Designing a nanobody against a Saccharibacteria NUDIX protein

A glutamate on one of the target's helices sits at the heart of this site, surrounded by other acidic side chains and flanked by a stretch of loop and strand. The target is a NUDIX domain-containing protein from Candidatus Saccharibacteria, and the binder is a nanobody of 113 residues. All structures and outcomes here come from a prediction model, so real binding may differ.

Target sequence: MKPEIESSFIYNKQKILANWYTVTTKSRIPDLPWQQVYAIGNLNGQVPLITSLTCEKEFNLPGGRTEPGETIEQTIAREMIEECNMRVIEWQPLGYQHLTEPDGKQIFQFRVYAKLEKIGKFVNDPGGGVIKNTMVDLSQVNPLIKYGEIGERMVKLAKKYFTDERSCLEK

Starting nanobody: DVQLQASGGGSVQAGGSLRLSCVASQNIISFYKLGWYRQVPGSQRERVALINRGRISYAGSVEGRFTISRDNAKNSIYLQMNNLKPEDSAVYYCRAEGSETYWGQGTQVTVSS

The two are predicted to dock like this:
């Protein structure tokens, strides 16, 4: 299978290869060792982003590491509760990023669209810095997360779910 | 490798209180997620209380009754459980996540009516 996007970046003086593969049909999701799952979420037309505790201008998609035995769906459901205090009503695949380190270590990170509902609020931990959920329009996601061409592709793929109000695509 | 030791479970009548403790084998400042989850047989583990990068959240069913806290000097995480109900009966697991994710062995809580 060849990637739709081939890219690279430097991390710790090492060149990391970053390849994107579009997967928009659940039955076509390959059986790969998914280490991480992240979401473009939709809460009433807005997208939750996570800000860094140490830099309020750094933004990421909510998500995180899979647990042993979790499916993609189970991972993103748990991570939306943990990161956003939101429940996933419905999800659809967008694709995945395949990272390759110079020593051959491979990392597979899945990306999903997730329709969300809010299930509670956060209380501040008095002893530490605080992550923040920032709710933005879809048009603001790419300028804030700064994931380059791969980010642009993810947002483009997710856009149809923000404009489709009928539930027939959810089946 | 990090070890988490959960304790403080037991049997209590409805309306009672318990305090769960979880002691880590290394400094808990290095973890950005610290929390308590619970599981009944046949179900997935569910979040009960979580400290996540400076924010605390609770499951709706325990909000106002349970309080999570931490003591960095003792490498410990606590769950104060007040006004316990039979539906709170479960195995409670502590969790710490930093570069890796670690789970405690669990402690049984049984609430009788």
């Amino acid at each position: 299978m060849k990637p739709e996007i081939e890219s690279s970046f430097i991390y710790n003086k090492q060149k990391i290869l970053a390849n994107w593969y579009t997967v928009t049909t659940k039955s076509r999701i390959p059986d790969l060792p998914w280490q991480q799952v992240y979401a473009i979420g939709n809460l009433n037309g807005q997208v939750p982003l996570i800000t860094s505790l140490t830099c309020e201008k750094e933004f990421n998609l909510p998500g995180g590491r899979t647990e042993p035995g979790e499916t993609i769906e189970q991972t993103i459901a748990r991570e939306m509760i943990e990161e956003c205090n939101m429940r996933v009503i419905e999800w659809q695949p967008l694709g995945y990023q395949h990272l390759t380190e110079p020593d051959g270590k491979q990392i597979f990170q899945f990306r999903v669209y997730a329709k969300l509902e809010k299930i509670g609020k956060f209380v501040n931990d008095p002893g530490g810095g605080v992550i923040k959920n920032t709710m933005v329009d879809l048009s603001q996601v790419n300028p804030l997360i700064k994931y380059g061409e791969i980010g642009e592709r993810m947002v483009k793929l997710a856009k149809k779910y923000f404009t489709d109000e009928r539930s027939c695509l959810e089946k | 490798d990090v070890q988490l030791q959960a304790s403080g479970g037991g049997s209590v009548q409805a309306g009672g209180s318990l305090r769960l403790s979880c002691v880590a084998s290394q400094n808990i400042i290095s973890f950005y997620k610290l929390g308590w989850y619970r599981q009944v047989p046949g179900s997935q583990r569910e979040r009960v209380a979580l400290i996540n990068r400076g924010r605390i959240s609770y499951a709706g069913s325990v909000e106002g009754r349970f309080t999570i806290s931490r003591d960095n000097a003792k490498n410990s995480i606590y769950l104060q459980m007040n006004n316990l109900k039979p539906e709170d009966s479960a195995v409670y697991y502590c969790r710490a996540e930093g570069s890796e994710t670690y789970w405690g062995q669990g402690t049984q809580v049984t609430v009788s009516s």

Numbering runs sequentially along each chain, without an antibody scheme. That central glutamate is the target's E82, which meets the binder's K33, Y37, L50, N52 and R95. The binder's CDR2 lies along the target's F122 to N133, while CDR3 faces the target's R65 and E67. Every edit is made in the binder, on the best design so far, called the template.

What does K33R do in CDR1? The prediction is essentially unchanged, and the template keeps lysine. Both side chains form salt bridges with the target's E79, E82 and E83. Arginine adds packing against E82 but also approaches the target's positive R78, and the binder's N52 loses its hydrogen bond to E83. These differences may cancel, with either positive residue suiting the acidic patch.

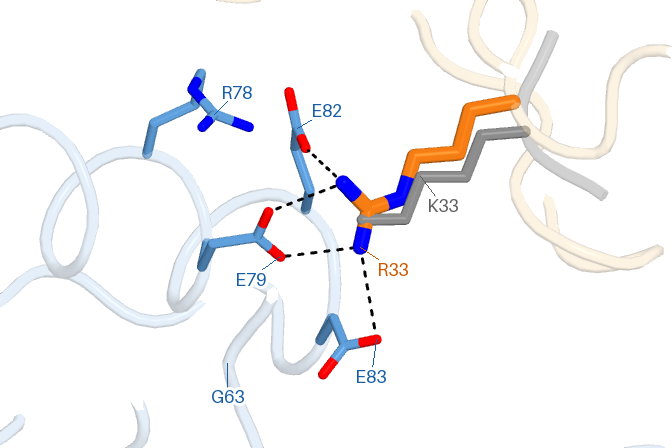
K33R beside the target's R78, E79, E82 and E83, with the old side chain gray, the new one orange and target residues blue. Throughout, dashed lines are the polar contacts of just the one model drawn; the text follows the consensus of the predictions, so the two can differ.

How does G54T fare in CDR2? It brings a predicted loss and is dropped. The binder's G54 makes backbone hydrogen bonds with the target's D125 and G129, whereas the variant cannot be placed with confidence. Glycine allows close approach and unusual backbone angles, and branched threonine plausibly permits neither.

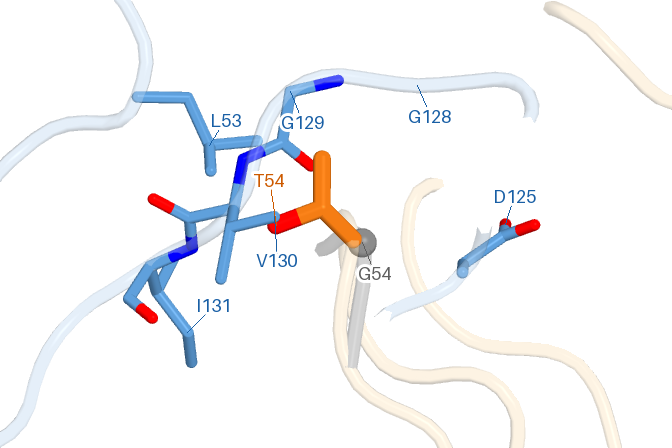
G54T laid onto the template's pose, near the target's D125, G128, G129 and V130.

What about G54F together with I56W? This step is a predicted loss, with no reliable binding arrangement. In the template, the binder's I56 pairs its backbone with the target's V123 and packs against V123 and D125. Large rings here and at position 54 may crowd a close backbone fit, though their separate effects are unknown.

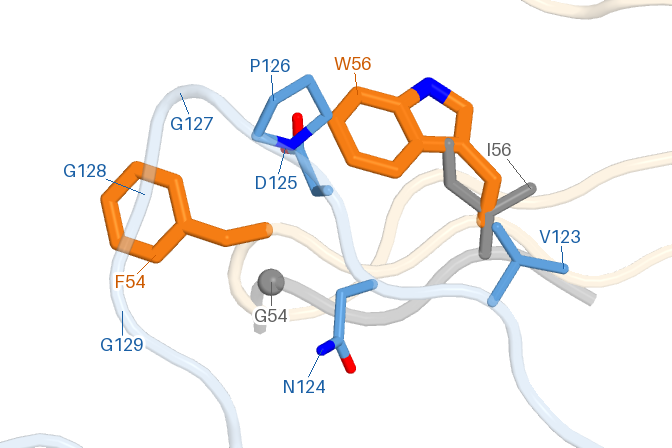
G54F and I56W laid onto the template's pose, along the target's V123 to G129.

What happens with T101W in CDR3? A loss is predicted. The binder's threonine only brushes the target's R65 and E67, yet with tryptophan the placement of the nanobody becomes uncertain. Such light contacts explain little, but a bulky, largely nonpolar ring may be ill suited to this charged edge.

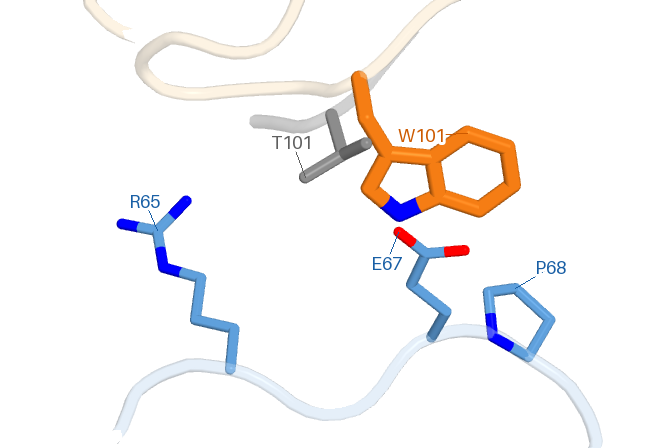
T101W near the target's R65, E67 and P68.

How do I56W and G98W, in CDR2 and CDR3, perform together? The pair gives a predicted loss and is set aside. The binder's I56 lies against the target's V123, and the backbone of its G98 hydrogen bonds to the target's R65, but the variant has no dependable pose. Either tryptophan could disturb a closely fitted backbone.

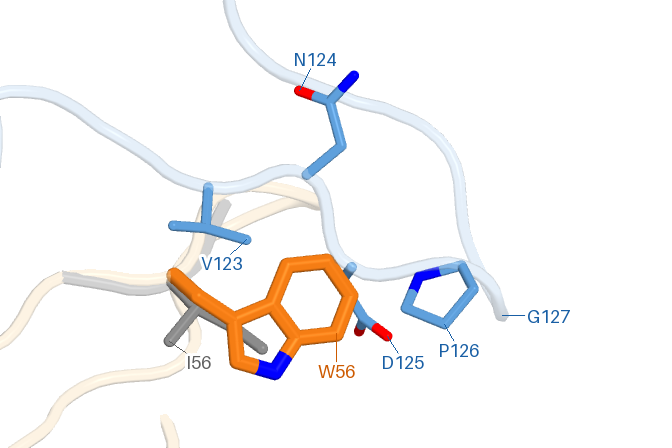
I56W laid onto the template's pose, beside the target's V123 to G127.

What follows from R53I with I56K, both in CDR2? The result is a predicted loss, and the model cannot settle on a placement. The binder's R53 normally forms a salt bridge with the target's E83, as well as packing and backbone pairing with I131. Isoleucine cannot supply that charge, while lysine puts a charge where the binder's I56 packs against the target's V123. Either edit could be responsible.

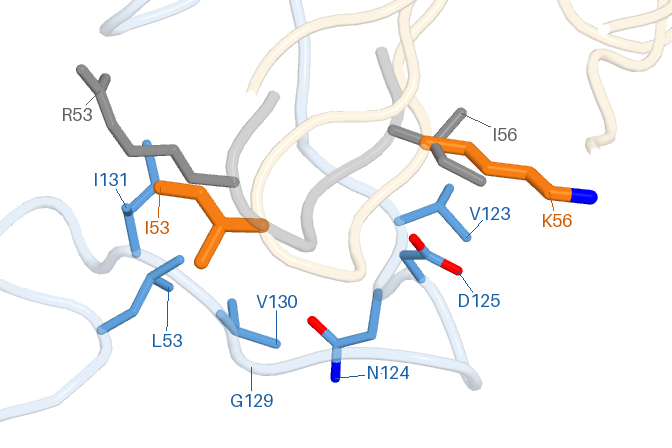
R53I and I56K laid onto the template's pose, near the target's V123, D125, V130 and I131.

What does T101I bring to CDR3? It comes out as a predicted loss. Threonine's faint contact with the target's R65 and E67 gives way to an uncertain pose. Isoleucine is branched like threonine but is larger and lacks the hydroxyl. Taken with the tryptophan result, this suggests that the position prefers something small and polar.

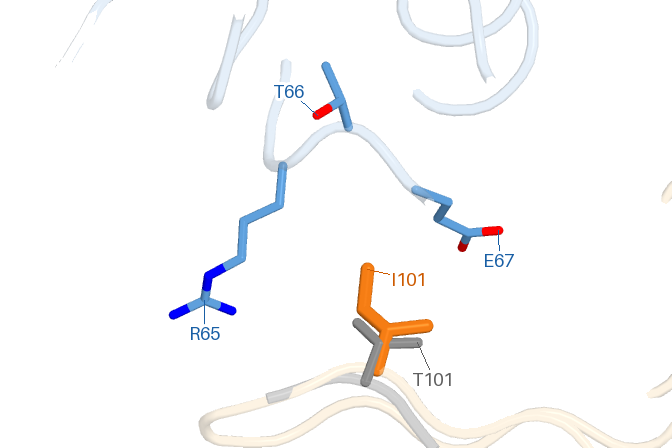
T101I near the target's R65, T66 and E67.

How does E97R in CDR3 compare? It yields a large predicted gain and becomes the template. The binder's glutamate had a salt bridge with the target's R65, but sat close to the like charges of E67, E79 and E82. Arginine instead forms salt bridges with E67 and E79 and packs against R65. It is now near the positive R65 and R78, but matching the acidic surroundings appears to matter more.

The rest of the interface adjusts too. The binder's T101 gains a hydrogen bond to the target's E67, and its R53 and S57 pack against V130 and N85 respectively, while CDR2 gives up backbone hydrogen bonds with the target's G129 and I131.

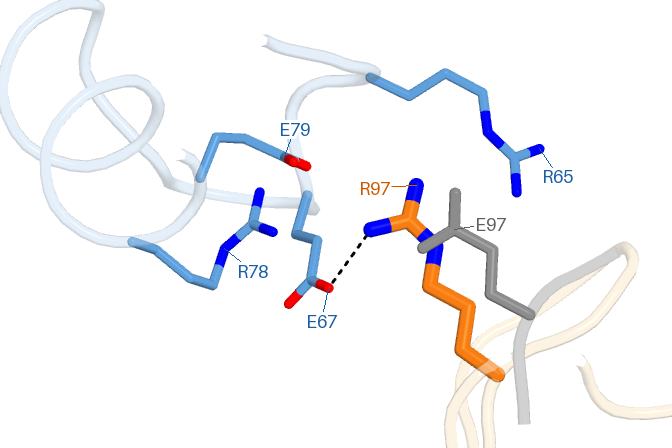
E97R among the target's R65, E67, R78 and E79.

What is the effect of I56V with Y58K in CDR2? A large predicted loss follows, with no trustworthy pose. Valine shortens the binder's I56, which packs along the target's V123, N124 and D125. Lysine replaces a ring that only grazes the target's N85, I119 and V123. Reduced packing or removal of the ring could be the cause.

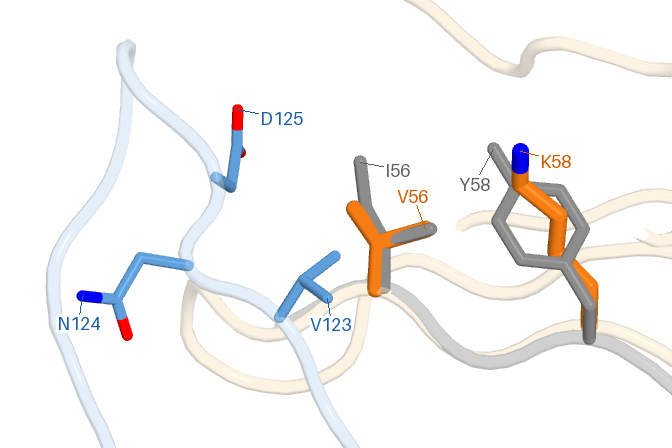
I56V and Y58K near the target's V123, N124 and D125.

Where does Y32H in CDR1, paired with Y58R, lead? It leads to a predicted loss, so the template stands. The binder's Y32 lightly touches the target's R65, while histidine makes no consistent contact, and arginine at 58 retains only a faint touch on the target's N85. Elsewhere, the binder's R53 and R70 lose their salt bridges to the target's E83 and D125, and its G98 loses the hydrogen bond to R65. One or both tyrosines may help position the loops.

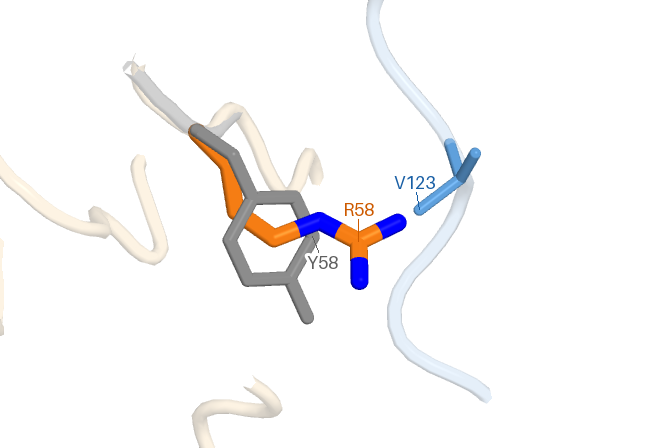
Y58R near the target's V123.

What comes of R55L with Y58F in CDR2? Together they give a predicted gain, and both enter the template. The binder's R55 hydrogen bonded to the target's N133 and to the backbone of E83 and I131. Leucine gives up these bonds but keeps the packing on F122, I131 and K132, which suggests that a hydrophobic side chain is enough here. Phenylalanine preserves the ring at 58 and remains only lightly in contact. The binder's R47 and R97 also gain hydrogen bonds to the target's backbone at I81 and R65 respectively. Neither edit can be credited alone.

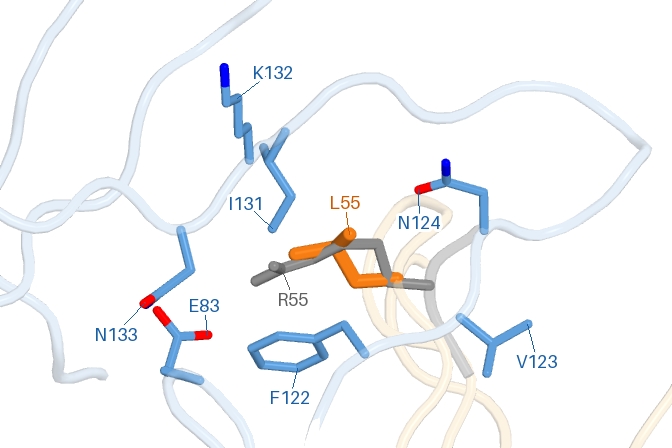
R55L beside the target's E83, F122, I131, K132 and N133.

How does the design respond to L50Y with L55R in CDR2? The predicted loss is large, and the variant has no convincing placement. The binder's L50 packs against the target's E82, and its L55 against F122, I131 and K132. Since earlier templates accommodate arginine at 55, suspicion falls on tyrosine crowding E82, although this step does not isolate it.

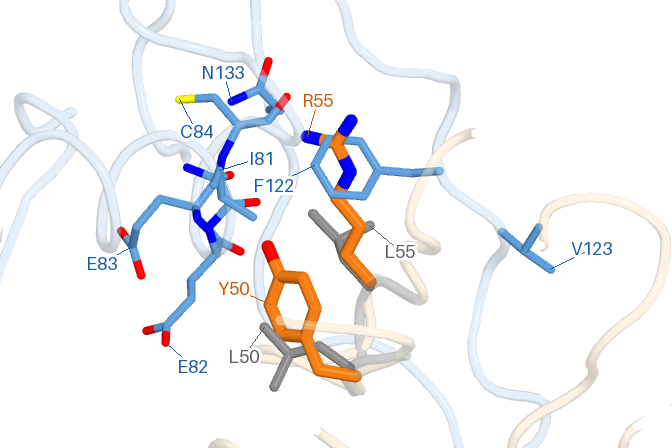
L50Y and L55R laid onto the template's pose, near the target's E82, E83, F122 and N133.

What do I29T in CDR1 and T101S in CDR3 do together? A gain is predicted, and both are carried forward. The binder's position 29 has no stable contact with the target before or after. In this template T101 only skims the target's E67, whereas serine hydrogen bonds to it. That fits a preference for a small polar residue, though I29T could contribute indirectly.

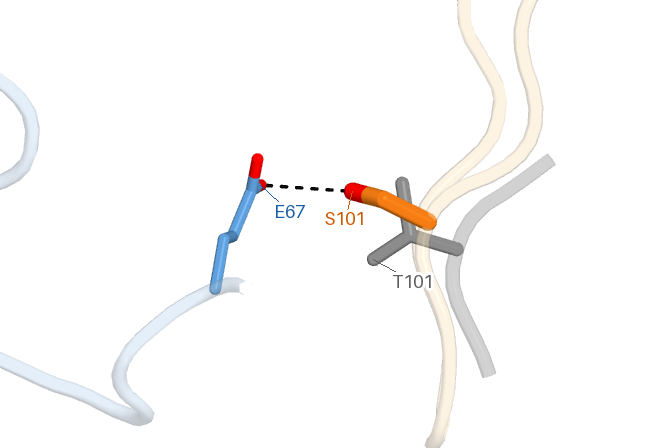
T101S next to the target's E67.

What does F58E do in CDR2? It produces a large predicted loss and is discarded. The binder's phenylalanine is in marginal contact with the target's N85, I119 and V123. Glutamate makes a hydrogen bond to N85 through its backbone, while the binder's L55 stops packing against the target's K132. Added negative charge may be unwelcome near this acidic site, or the missing ring may matter more.

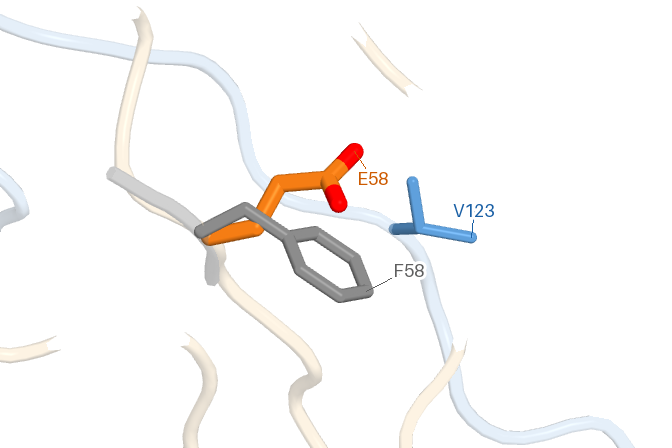
F58E near the target's V123.

How does L50F in CDR2 work out alongside R95H in CDR3? The outcome is a large predicted loss, with the pose left uncertain. The binder's R95 forms salt bridges with the target's E67 and E82, which the shorter, mostly neutral histidine is unlikely to preserve. Phenylalanine also adds bulk where the binder's L50 rests on E82. Both edits bear on the central glutamate, and their effects cannot be separated.

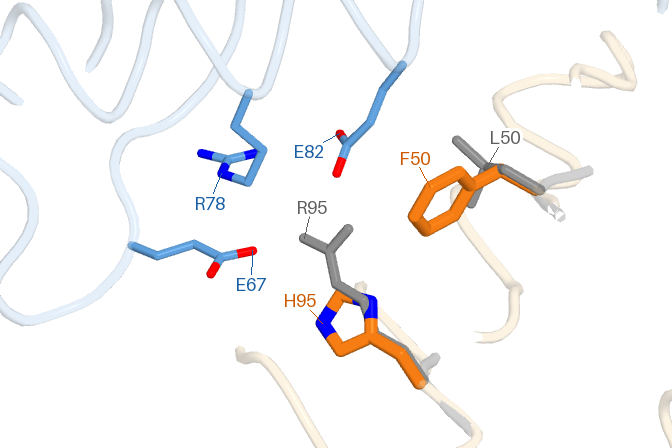
L50F and R95H around the target's E67, R78 and E82.

And what of F58M? It registers a large predicted loss. As with glutamate, light contact with the target's N85, I119 and V123 is replaced by a hydrogen bond from the binder's backbone to N85, so the contacts do not explain the drop. Methionine is uncharged, which points to the lost ring as the shared problem, perhaps because it supports the shape of CDR2.

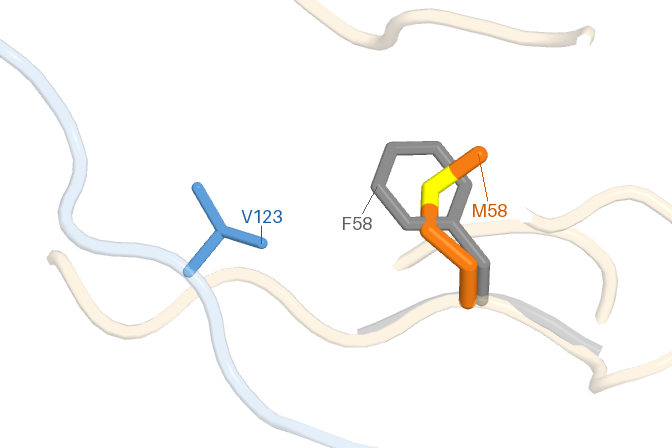
F58M near the target's V123.

What is the result of L55I in CDR2 with R97S in CDR3? The model predicts a large loss, leaving the template unchanged. Isoleucine still packs on the target's F122 and I131, but no longer on K132. Serine makes no lasting contact, giving up arginine's salt bridges to the target's E67 and E79 and its hydrogen bond to the backbone of R65. Given the earlier effect of E97R, the lost charge is the likelier cause, though L55I may add to it.

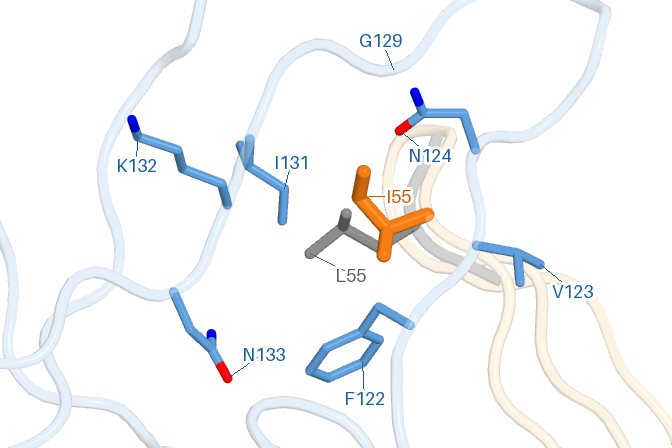
L55I beside the target's F122, I131 and K132.

The best design overall carries I29T, R55L, Y58F, E97R and T101S. It shows a large predicted gain over the start, with moderate confidence in its modelled interface.

Final nanobody: DVQLQASGGGSVQAGGSLRLSCVASQNITSFYKLGWYRQVPGSQRERVALINRGLISFAGSVEGRFTISRDNAKNSIYLQMNNLKPEDSAVYYCRARGSESYWGQGTQVTVSS

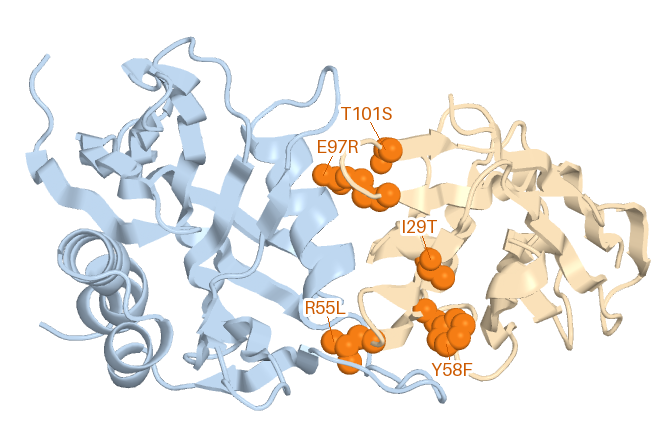
The whole final complex, with the target pale blue, the binder pale orange and the side chains that differ from the start as orange spheres.

For this target, the predictions favor positive side chains facing the acidic patch of E67, E79, E82 and E83. In the binder, that means lysine or arginine at 33 and arginine at 95 and 97, with position 97 giving the clearest evidence. Around the target's E82, the favored design also keeps the binder's Y37 and N52 for hydrogen bonding and L50 for packing.

Along the target's F122 to K132, the predictions favor a closely fitted CDR2, with glycine at 54, leucine at 55, isoleucine at 56 and an aromatic ring at 58, although the evidence for 55 and 56 comes only from paired edits. A small hydroxyl-bearing residue suits the binder's position 101, beside the target's E67. The things to avoid are negative charge at 97, a larger residue at 54, nonpolar bulk at 101, loss of the ring at 58 and, less certainly, aromatic rings at 50 or 56.